# Designing an antibody Fv against a Chelativorans DUF982 protein

The target was a DUF982 domain-containing protein from Chelativorans.

Target sequence: MKEKRWSEKVSVQGEGDIIFDIVSVRQAAEFLILHWPEAHSGSWKHVHAQTACLDVLEGKRDAEDARRAFLEAAEEAGILSS

Starting Fv, numbered sequentially along each chain: VH: QVQLVQSGAEVKKPGSSVKVSCKASGYSISSLLIHWVRQAPGQGLEWMGWISAGPDSTQYNEKFKGRVTITADKSTSTAYMELSSLRSEDTAVYYCARRRAYNGYWGQGTTVTVSS VL: DIQMTQSPSSLSASVGDRVTITCKASQNIYSLLAWYQQKPGKAPKSLISSASTLQSGVPSRFSGSGSGTDFTLTISSLQPEDFATYFCQQVLTYPYTFGQGTKVEIK

Predicted starting complex, target first:
Amino acid sequence: MKEKRWSEKVSVQGEGDIIFDIVSVRQAAEFLILHWPEAHSGSWKHVHAQTACLDVLEGKRDAEDARRAFLEAAEEAGILSS
Amino acid sequence: QVQLVQSGAEVKKPGSSVKVSCKASGYSISSLLIHWVRQAPGQGLEWMGWISAGPDSTQYNEKFKGRVTITADKSTSTAYMELSSLRSEDTAVYYCARRRAYNGYWGQGTTVTVSS
Amino acid sequence: DIQMTQSPSSLSASVGDRVTITCKASQNIYSLLAWYQQKPGKAPKSLISSASTLQSGVPSRFSGSGSGTDFTLTISSLQPEDFATYFCQQVLTYPYTFGQGTKVEIK
């Protein structure tokens, strides 16, 4: 309930080089808020990804839109794994 | 490892401004996101905003819009919170805190008293 | 703004008691809730993130649970150092609002 899964996982590097496999908008929102690299927190892409995730969770936006926003923010922060 | 050391207590008149400093040690402030939170005497906590000095961005609680300015000086590794048009209800302890609830690093607090 | 309402506002308890504090959000915040402890004259200290994740150095007698709108902080066996005020905070969306606090006092 409230997972809003997306089509393909996104693997990202968190603190301590721990790899997170993100498969849903809820997981993405939690990672953006709780685990984002501090040096890149608050960038426009980071905030935009958070907003996109919240919009999906409210039923206003497609999960794949949030996935795309998440990927763009993760690329900017240099945390994509793969 | 990171310490946040805040400036000393201040007594201010209504209508004036206060600028509280928060010096980070152990890390460059460019790698930190610093929150500001206040607490009126005998009351709860109120989030004021944050600054991320790396991307040079801020977010504010709309309650304080137009009166609060949060800045950072990278050369001195110091964040600042300035609150203008002070009123008696702005009397509070002002805290800076590193990063969301997760890491728990808070400055010692700065008491600001607004009185005639 | 998301309002956070804590219950009770205060409680009296003895050492060894099980203490339960609740926090209700005015809308779904998923698991994006933090708990803090504050002793008089001190800055708050983080206890729990993401509703249930214990912070480093926090004793295992503290636990958090809940999701959605209803959250609980539990102290399984109250110790003398646990007499403090406890706050919840939602971290889903701006402004990051706190509950009004729950004061835990010695009986």

All structures and outcomes here came from computational prediction, and nothing was measured in the lab.

## 1. VH Y102T

The replacement Y102T in CDR-H3 was predicted to be harmless. The tyrosine had packed against target H35 and hydrogen-bonded to it, whereas the smaller threonine made no lasting contact. Those interactions therefore seemed dispensable, but with nothing gained, the starting design remained the parent.

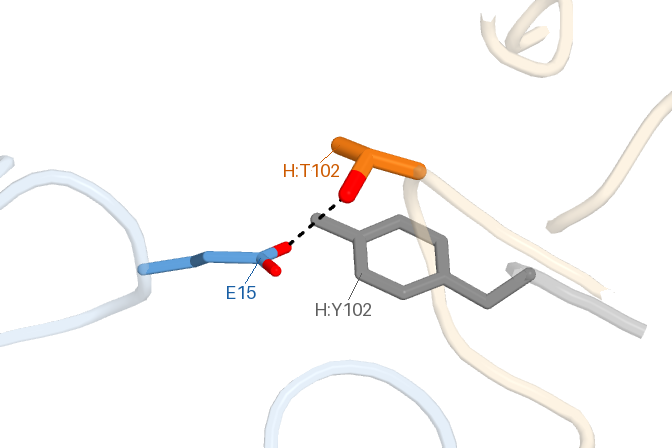
VH Y102T near target E15, with the old binder laid onto the new pose, the old side chain gray, the new one orange and target residues blue. In every panel, a dashed line is a polar contact in that particular model; the description keeps to bonds found in a majority of the models.

## 2. VH L33S/R99L

Predicted affinity was much lower with L33S in CDR-H1 and R99L in CDR-H3. In the parent, VH L33 had rested on target S41 and hydrogen-bonded through its backbone to target E38, which VH R99 grazed. The candidate could not be placed on the target with confidence and was dropped. Losing either the leucine's bulk or a positive charge near the glutamate may have been responsible.

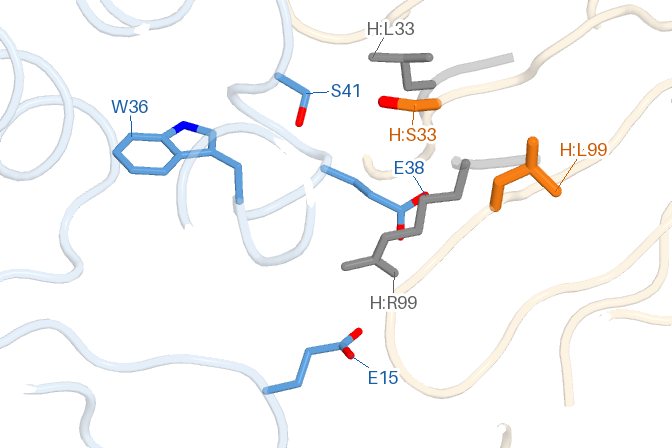
VH L33S/R99L with target E15, W36, E38 and S41.

## 3. VL V91I

The modelled interface improved with V91I in CDR-L3. Valine had only just reached target I33, but isoleucine, one carbon larger, packed against it. VL S50 also came to rest on target L34. The extra carbon probably filled space beside this hydrophobic stretch of helix while preserving the branched shape. This candidate became the parent.

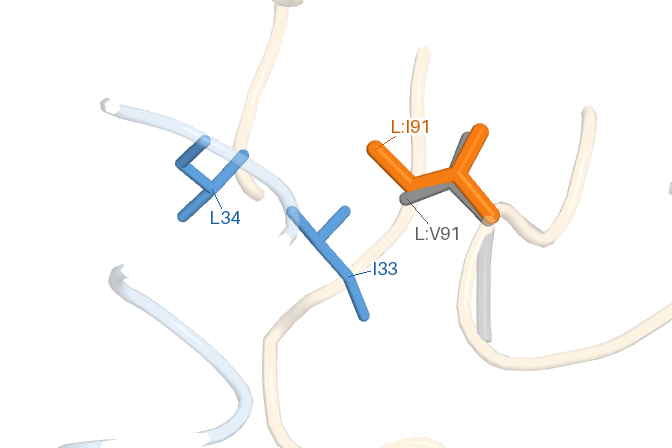
VL V91I with target I33 and L34.

## 4. VH P55R/VL S31V

Together, P55R in CDR-H2 and S31V in CDR-L1 were expected to hurt badly. VH P55 had lain against target loop residues G42 and S43, and VL S31 had brushed target E30. No reliable pose emerged, and the parent was kept. Arginine may have been too long for the loop, or valine a poor neighbour for the carboxylate, but the two effects could not be separated.

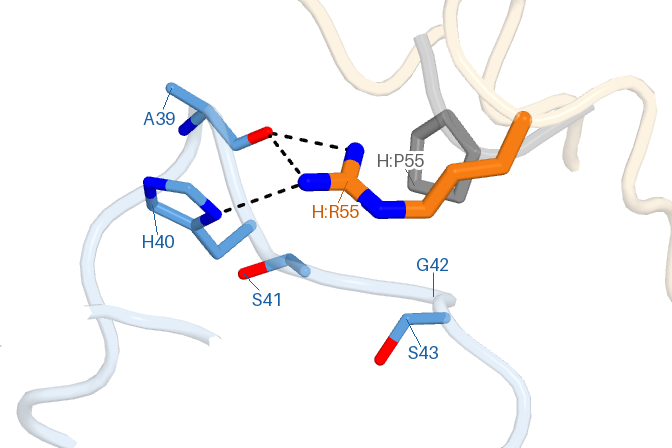
VH P55R beside the target loop from A39 to S43.

## 5. VH P55T/Y102H

The modelled interface deteriorated with P55T in CDR-H2 and Y102H in CDR-H3. Where proline had packed on target G42 and S43, threonine packed on H40 and S43 and hydrogen-bonded to the S41 backbone. Histidine lost the bond that VH Y102 made in this parent to the backbone of target L34.

Elsewhere, VL Y30 gained a bond to the backbone of target L57, and VH W50 left target V47. VL I91 took over from VL L32 and S50 in packing on target L34. The contacts pointed to no single cause, and neither replacement was retained.

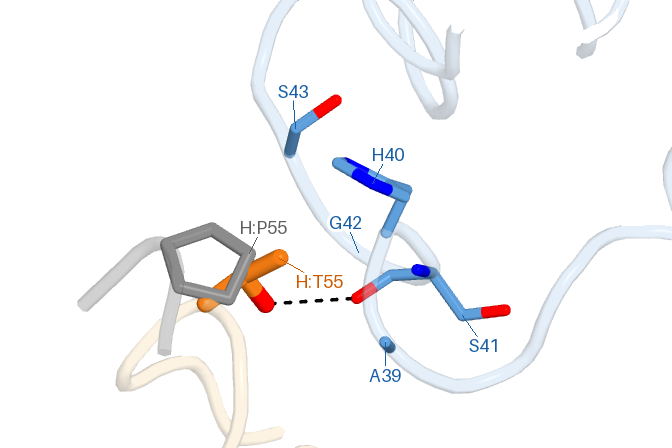
VH P55T beside the target loop from A39 to S43.

## 6. VH L33Y/VL I91L

Combining L33Y in CDR-H1 with I91L in CDR-L3 was predicted to be very harmful. The tyrosine packed on target E38 and S41 but lacked the parent's backbone hydrogen bond to E38. VL L91 only skimmed target I33 and L34, giving up isoleucine's firm contact with I33, and VL S50 slipped off L34. Since leucine and isoleucine are isomers, the looser packing suggested that shape mattered here. The ring at VH 33 may also have been costly, and the parent stayed.

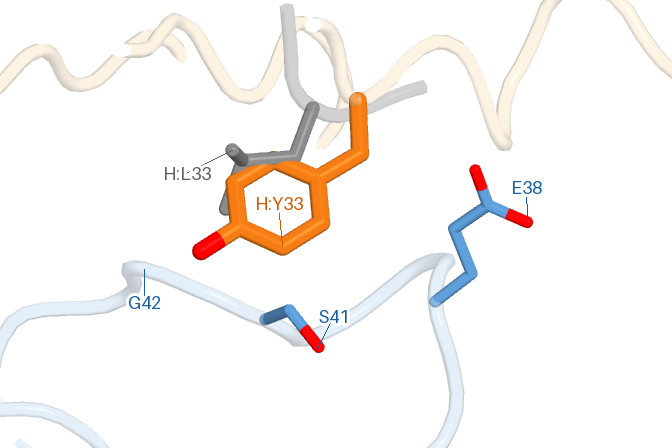
VH L33Y with target E38, S41 and G42.

## 7. VH L33R/R99L

With L33R in CDR-H1 and R99L in CDR-H3, predicted affinity fell sharply. VH R33 made only glancing contact with target E38, S41, G42 and H46, losing the leucine's packing and backbone bond. VH L99 lost even the arginine's slight contact with E38. VH S57 gained packing on target G42 and VH R100 bonded to the backbone of target W36, while VH W50 left target V47.

The candidate was discarded. It shared R99L with candidate 2, so neither result could be assigned to VH 33 alone.

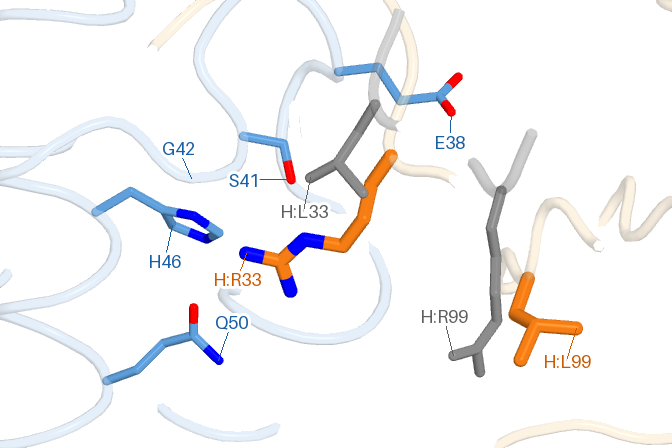
VH L33R/R99L with target E38, S41, G42, H46 and Q50.

## 8. VL S50T/L92F

S50T in CDR-L2 and L92F in CDR-L3 were expected to hurt substantially as a pair. Like the residues they replaced, threonine packed on target L34 and phenylalanine on target L54, and VL Y30 even gained contact with target M1. The contacts did not explain the decline, though both new side chains were bulkier and may have fitted less well. The parent was unchanged.

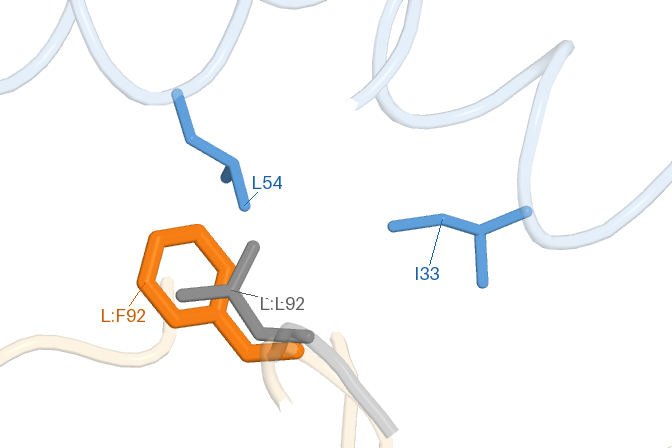
VL L92F with target I33 and L54.

## 9. VH S31G/S57N

Predicted affinity was higher with S31G in CDR-H1 and S57N in CDR-H2. VH S31 had lightly touched target E38 and A39, and glycine brushed only E38. Asparagine preserved the serine's hydrogen bond to the backbone of target G42. VH S52 gained packing on G42, while VH L33 lost its backbone bond to E38.

An amide is a natural partner for exposed loop backbone, and glycine allows a loop more freedom, but these modest shifts did not show which helped. Both were carried into the new parent.

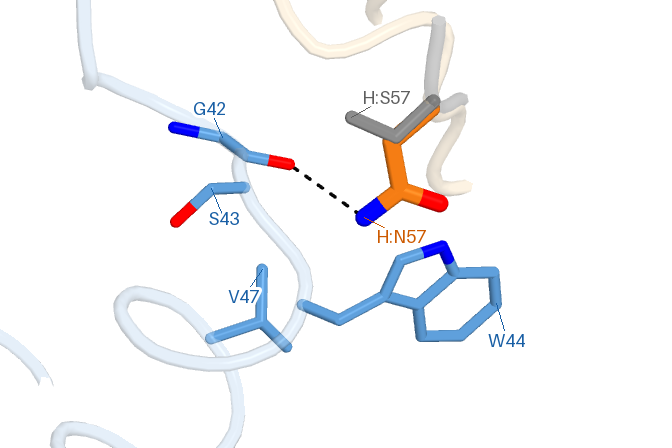
VH S57N with target G42, S43, W44 and V47.

## 10. VH P55N/VL Q55Y

The pairing of P55N in CDR-H2 with Q55Y in CDR-L2 was predicted to be helpful. VH P55 had simply packed on target G42 and S43. Asparagine kept the S43 contact and added hydrogen bonds to the backbone of target A39 and S41, which proline has no donor to make. VL 55 had no persistent target contact as either glutamine or tyrosine. The asparagine was thus the likelier source of the gain, although it was never tested alone. Both replacements joined the parent.

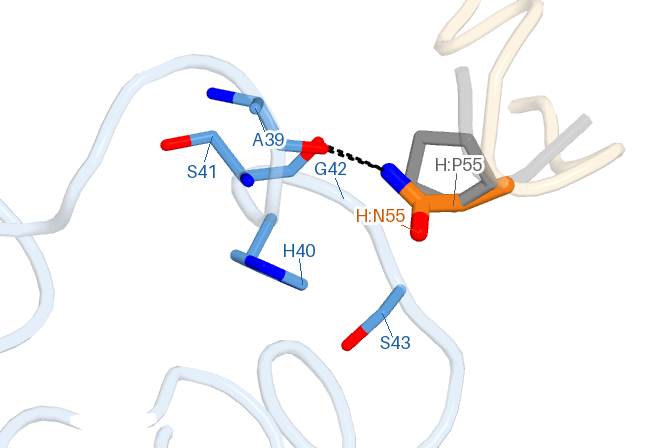
VH P55N beside the target loop from A39 to S43.

## 11. VH S30T/VL S31K

The modelled interface deteriorated markedly with S30T in CDR-H1 and S31K in CDR-L1. Threonine lost the serine's faint contact with target A39. Lysine, despite its complementary charge, only grazed target E30, as serine had, and formed no salt bridge.

VH N57 replaced VH S52 in packing on target G42, while VH N55 lost its packing on target S43 and VL I91 on target I33. Losses on both chains suggested that the Fv sat less snugly, and the candidate was set aside.

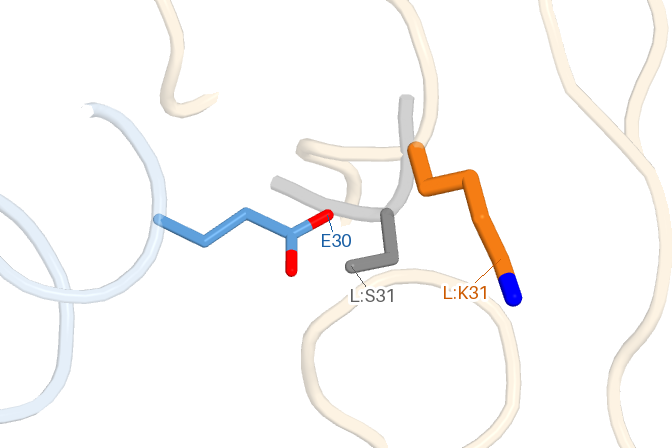
VL S31K with target E30.

## 12. VH R98S

On its own, R98S in CDR-H3 lowered predicted affinity greatly. The arginine had packed against target E38 and formed a salt bridge with it. Serine is too short and uncharged to do the same, and the candidate had no trustworthy pose. This single replacement pointed to the arginine–glutamate pair as an anchor of the modelled complex. The parent kept R98.

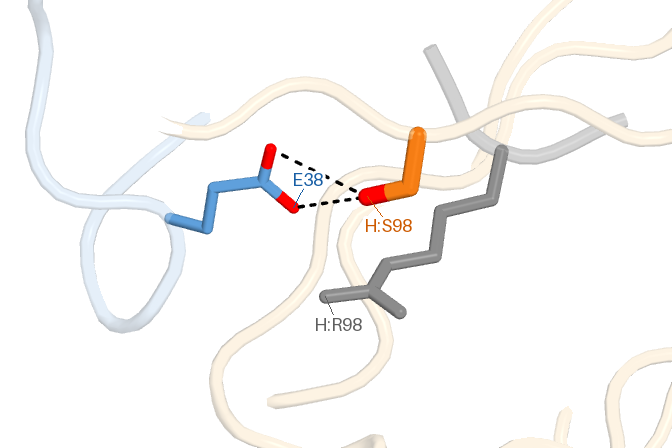
VH R98S with target E38.

## 13. VH R100K/VL Y94L

Predicted affinity was essentially unchanged by R100K in CDR-H3 and Y94L in CDR-L3. Lysine kept the arginine's packing on target E38 but not its salt bridge to target E15. Leucine lost the tyrosine's marginal contact with target Q50. Neither lost contact appeared essential, at least with a long, positive side chain still next to E38. The parent stayed as it was.

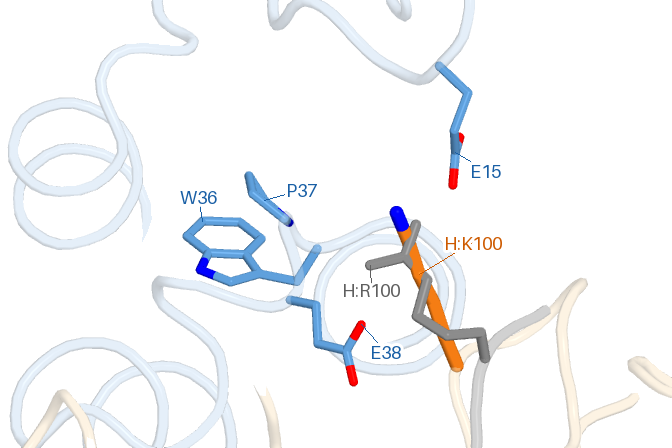
VH R100K with target E15, W36, P37 and E38.

## 14. VH R100F/A101T

The adjacent CDR-H3 replacements R100F and A101T were expected to hurt severely. VH R100 had formed a salt bridge with target E15 and packed on E38, and VH A101 had lain just within reach of target L34. The candidate's position on the target was uncertain, and it was not kept. Phenylalanine, unlike the tolerated lysine, removed the positive charge near these glutamates. That was a plausible cause, as was crowding by the branched threonine.

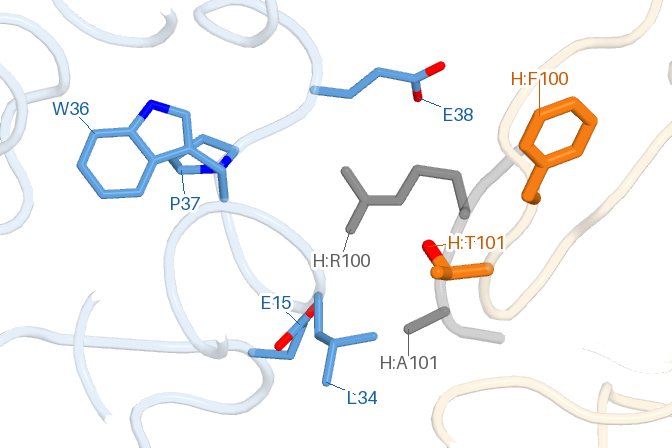
VH R100F/A101T laid onto the parent's pose, with target E15, L34, W36, P37 and E38.

## 15. VH A101S/VL Y30Q

A101S in CDR-H3 with Y30Q in CDR-L1 gave a much lower predicted affinity. In place of alanine's light touch on target L34, serine hydrogen-bonded to target H35. Glutamine kept the tyrosine's packing on target L57 but lost that on R26.

The VH contacts also shifted. VH L33 moved its packing from target S41 to E38, VH W50 moved from target V47 to S41, and VH S52 switched its bond from the backbone of target S41 to that of E38. A polar glutamine may have covered the helical surface poorly, although the serine could also have been costly. The parent was retained.

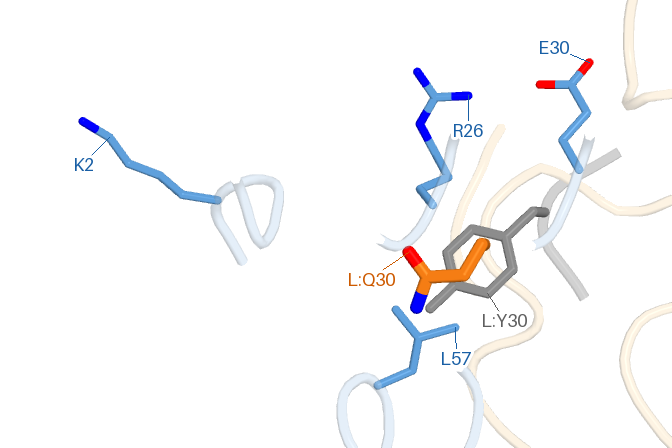
VL Y30Q with target K2, R26, E30 and L57.

## 16. VL Y30V/L92I

Y30V in CDR-L1 and L92I in CDR-L3 were together expected to help. Valine packed on target R26 and L57, as tyrosine had, and isoleucine kept the leucine's contact with target L54. VH L33, W50 and S52 shifted just as in candidate 15, so that rearrangement alone could not explain either outcome.

With the same partners before and after, the reason for the gain was unclear. Compact, beta-branched side chains may have sat more neatly against the helices. This candidate became the parent.

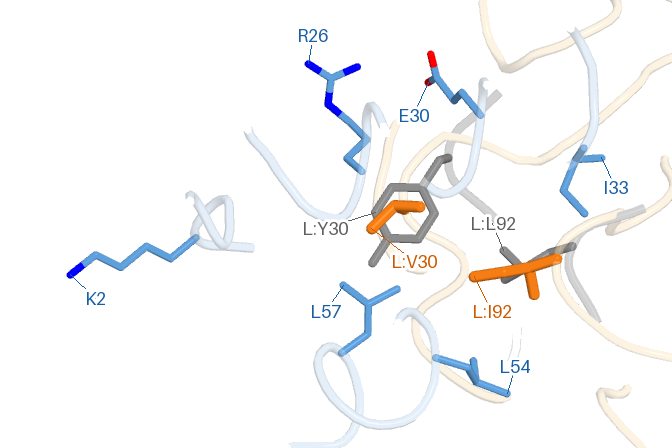
VL Y30V/L92I with target K2, R26, E30, I33, L54 and L57.

## 17. VH G31N/VL S50L

Predicted affinity was lower with G31N in CDR-H1 and S50L in CDR-L2. Asparagine, like glycine, made only slight contact with target E38. VL S50 hydrogen-bonded to target E30 in this parent, and leucine traded that bond for packing on E30 and L34. Covering a carboxylate while removing its polar partner may have cost more than the packing returned, though losing the glycine could also have mattered. Neither replacement was kept.

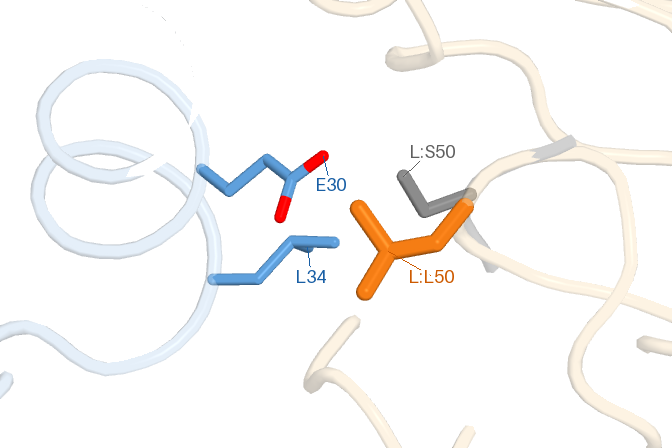
VL S50L with target E30 and L34.

## 18. VL L32K/I91V

L32K in CDR-L1 combined with I91V in CDR-L3 was predicted to be very harmful. VL L32 had packed on target A29, E30 and I33, and VL I91 on target I33 and L34. No dependable pose was found, and the parent stood. Lysine put a charge into a largely hydrophobic contact, apparently without benefit from the nearby glutamate, while valine undid the gain of candidate 3. Both probably contributed.

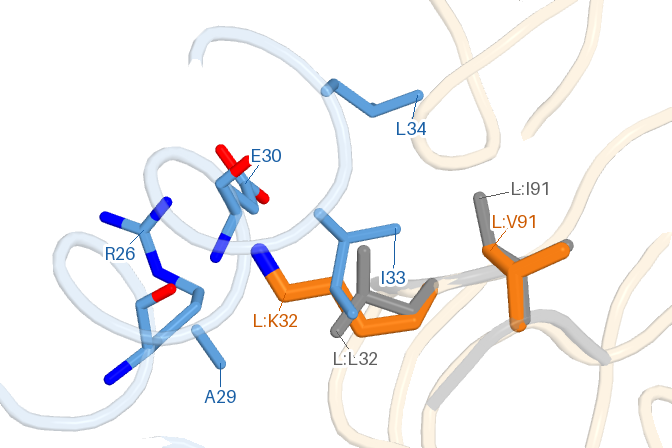
VL L32K/I91V laid onto the parent's pose, with target R26, A29, E30, I33 and L34.

## The final design

Candidate 16 was the best overall. It carried VH S31G/P55N/S57N and VL Y30V/Q55Y/V91I/L92I. Its interface was modelled with confidence, and its predicted affinity was far higher than that of the starting Fv.

Final sequence: VH: QVQLVQSGAEVKKPGSSVKVSCKASGYSISGLLIHWVRQAPGQGLEWMGWISAGNDNTQYNEKFKGRVTITADKSTSTAYMELSSLRSEDTAVYYCARRRAYNGYWGQGTTVTVSS VL: DIQMTQSPSSLSASVGDRVTITCKASQNIVSLLAWYQQKPGKAPKSLISSASTLYSGVPSRFSGSGSGTDFTLTISSLQPEDFATYFCQQIITYPYTFGQGTKVEIK

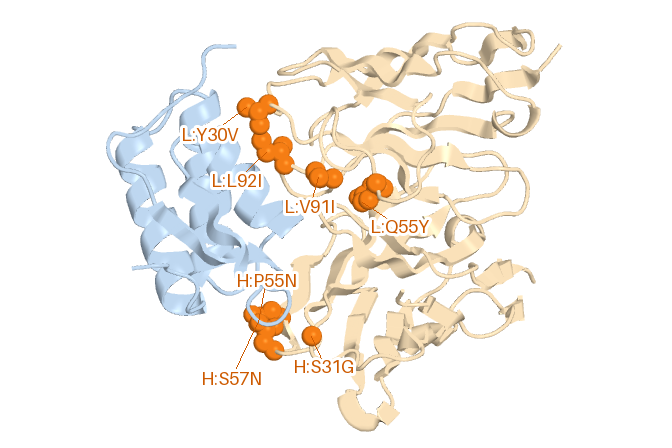
The final complex, with the target pale blue, the binder pale orange and side chains that differ from the start shown as orange spheres.

## What the target wants from a binder

The predictions favored positive charge around target E38. VH R98 formed a salt bridge there and had the clearest support as an anchor. VH R100 paired with target E15 and E38, and lysine was tolerated in its place. Along the target loop from E38 to G42, the models favored small polar side chains that bond to backbone, namely VH S52, N55 and N57, with VH L33 and W50 packing alongside.

On the target's helices, the predictions favored well-fitted aliphatic side chains: VL L32 on A29, E30 and I33, VL I91 on I33 and L34, VL V30 on R26 and L57, and VL I92 on L54. Target E30 was met by hydrogen bonds from the serines at VL 31 and 50.

The predictions argued against removing the arginine at VH 98. Candidates also fared poorly when they removed the charge at VH 99 or 100, replaced VH L33, enlarged VH A101 or the serines near target E30, or put lysine, glutamine or phenylalanine at VL 32, 30 or 92, respectively. Those warnings came from paired replacements, so each is less certain individually.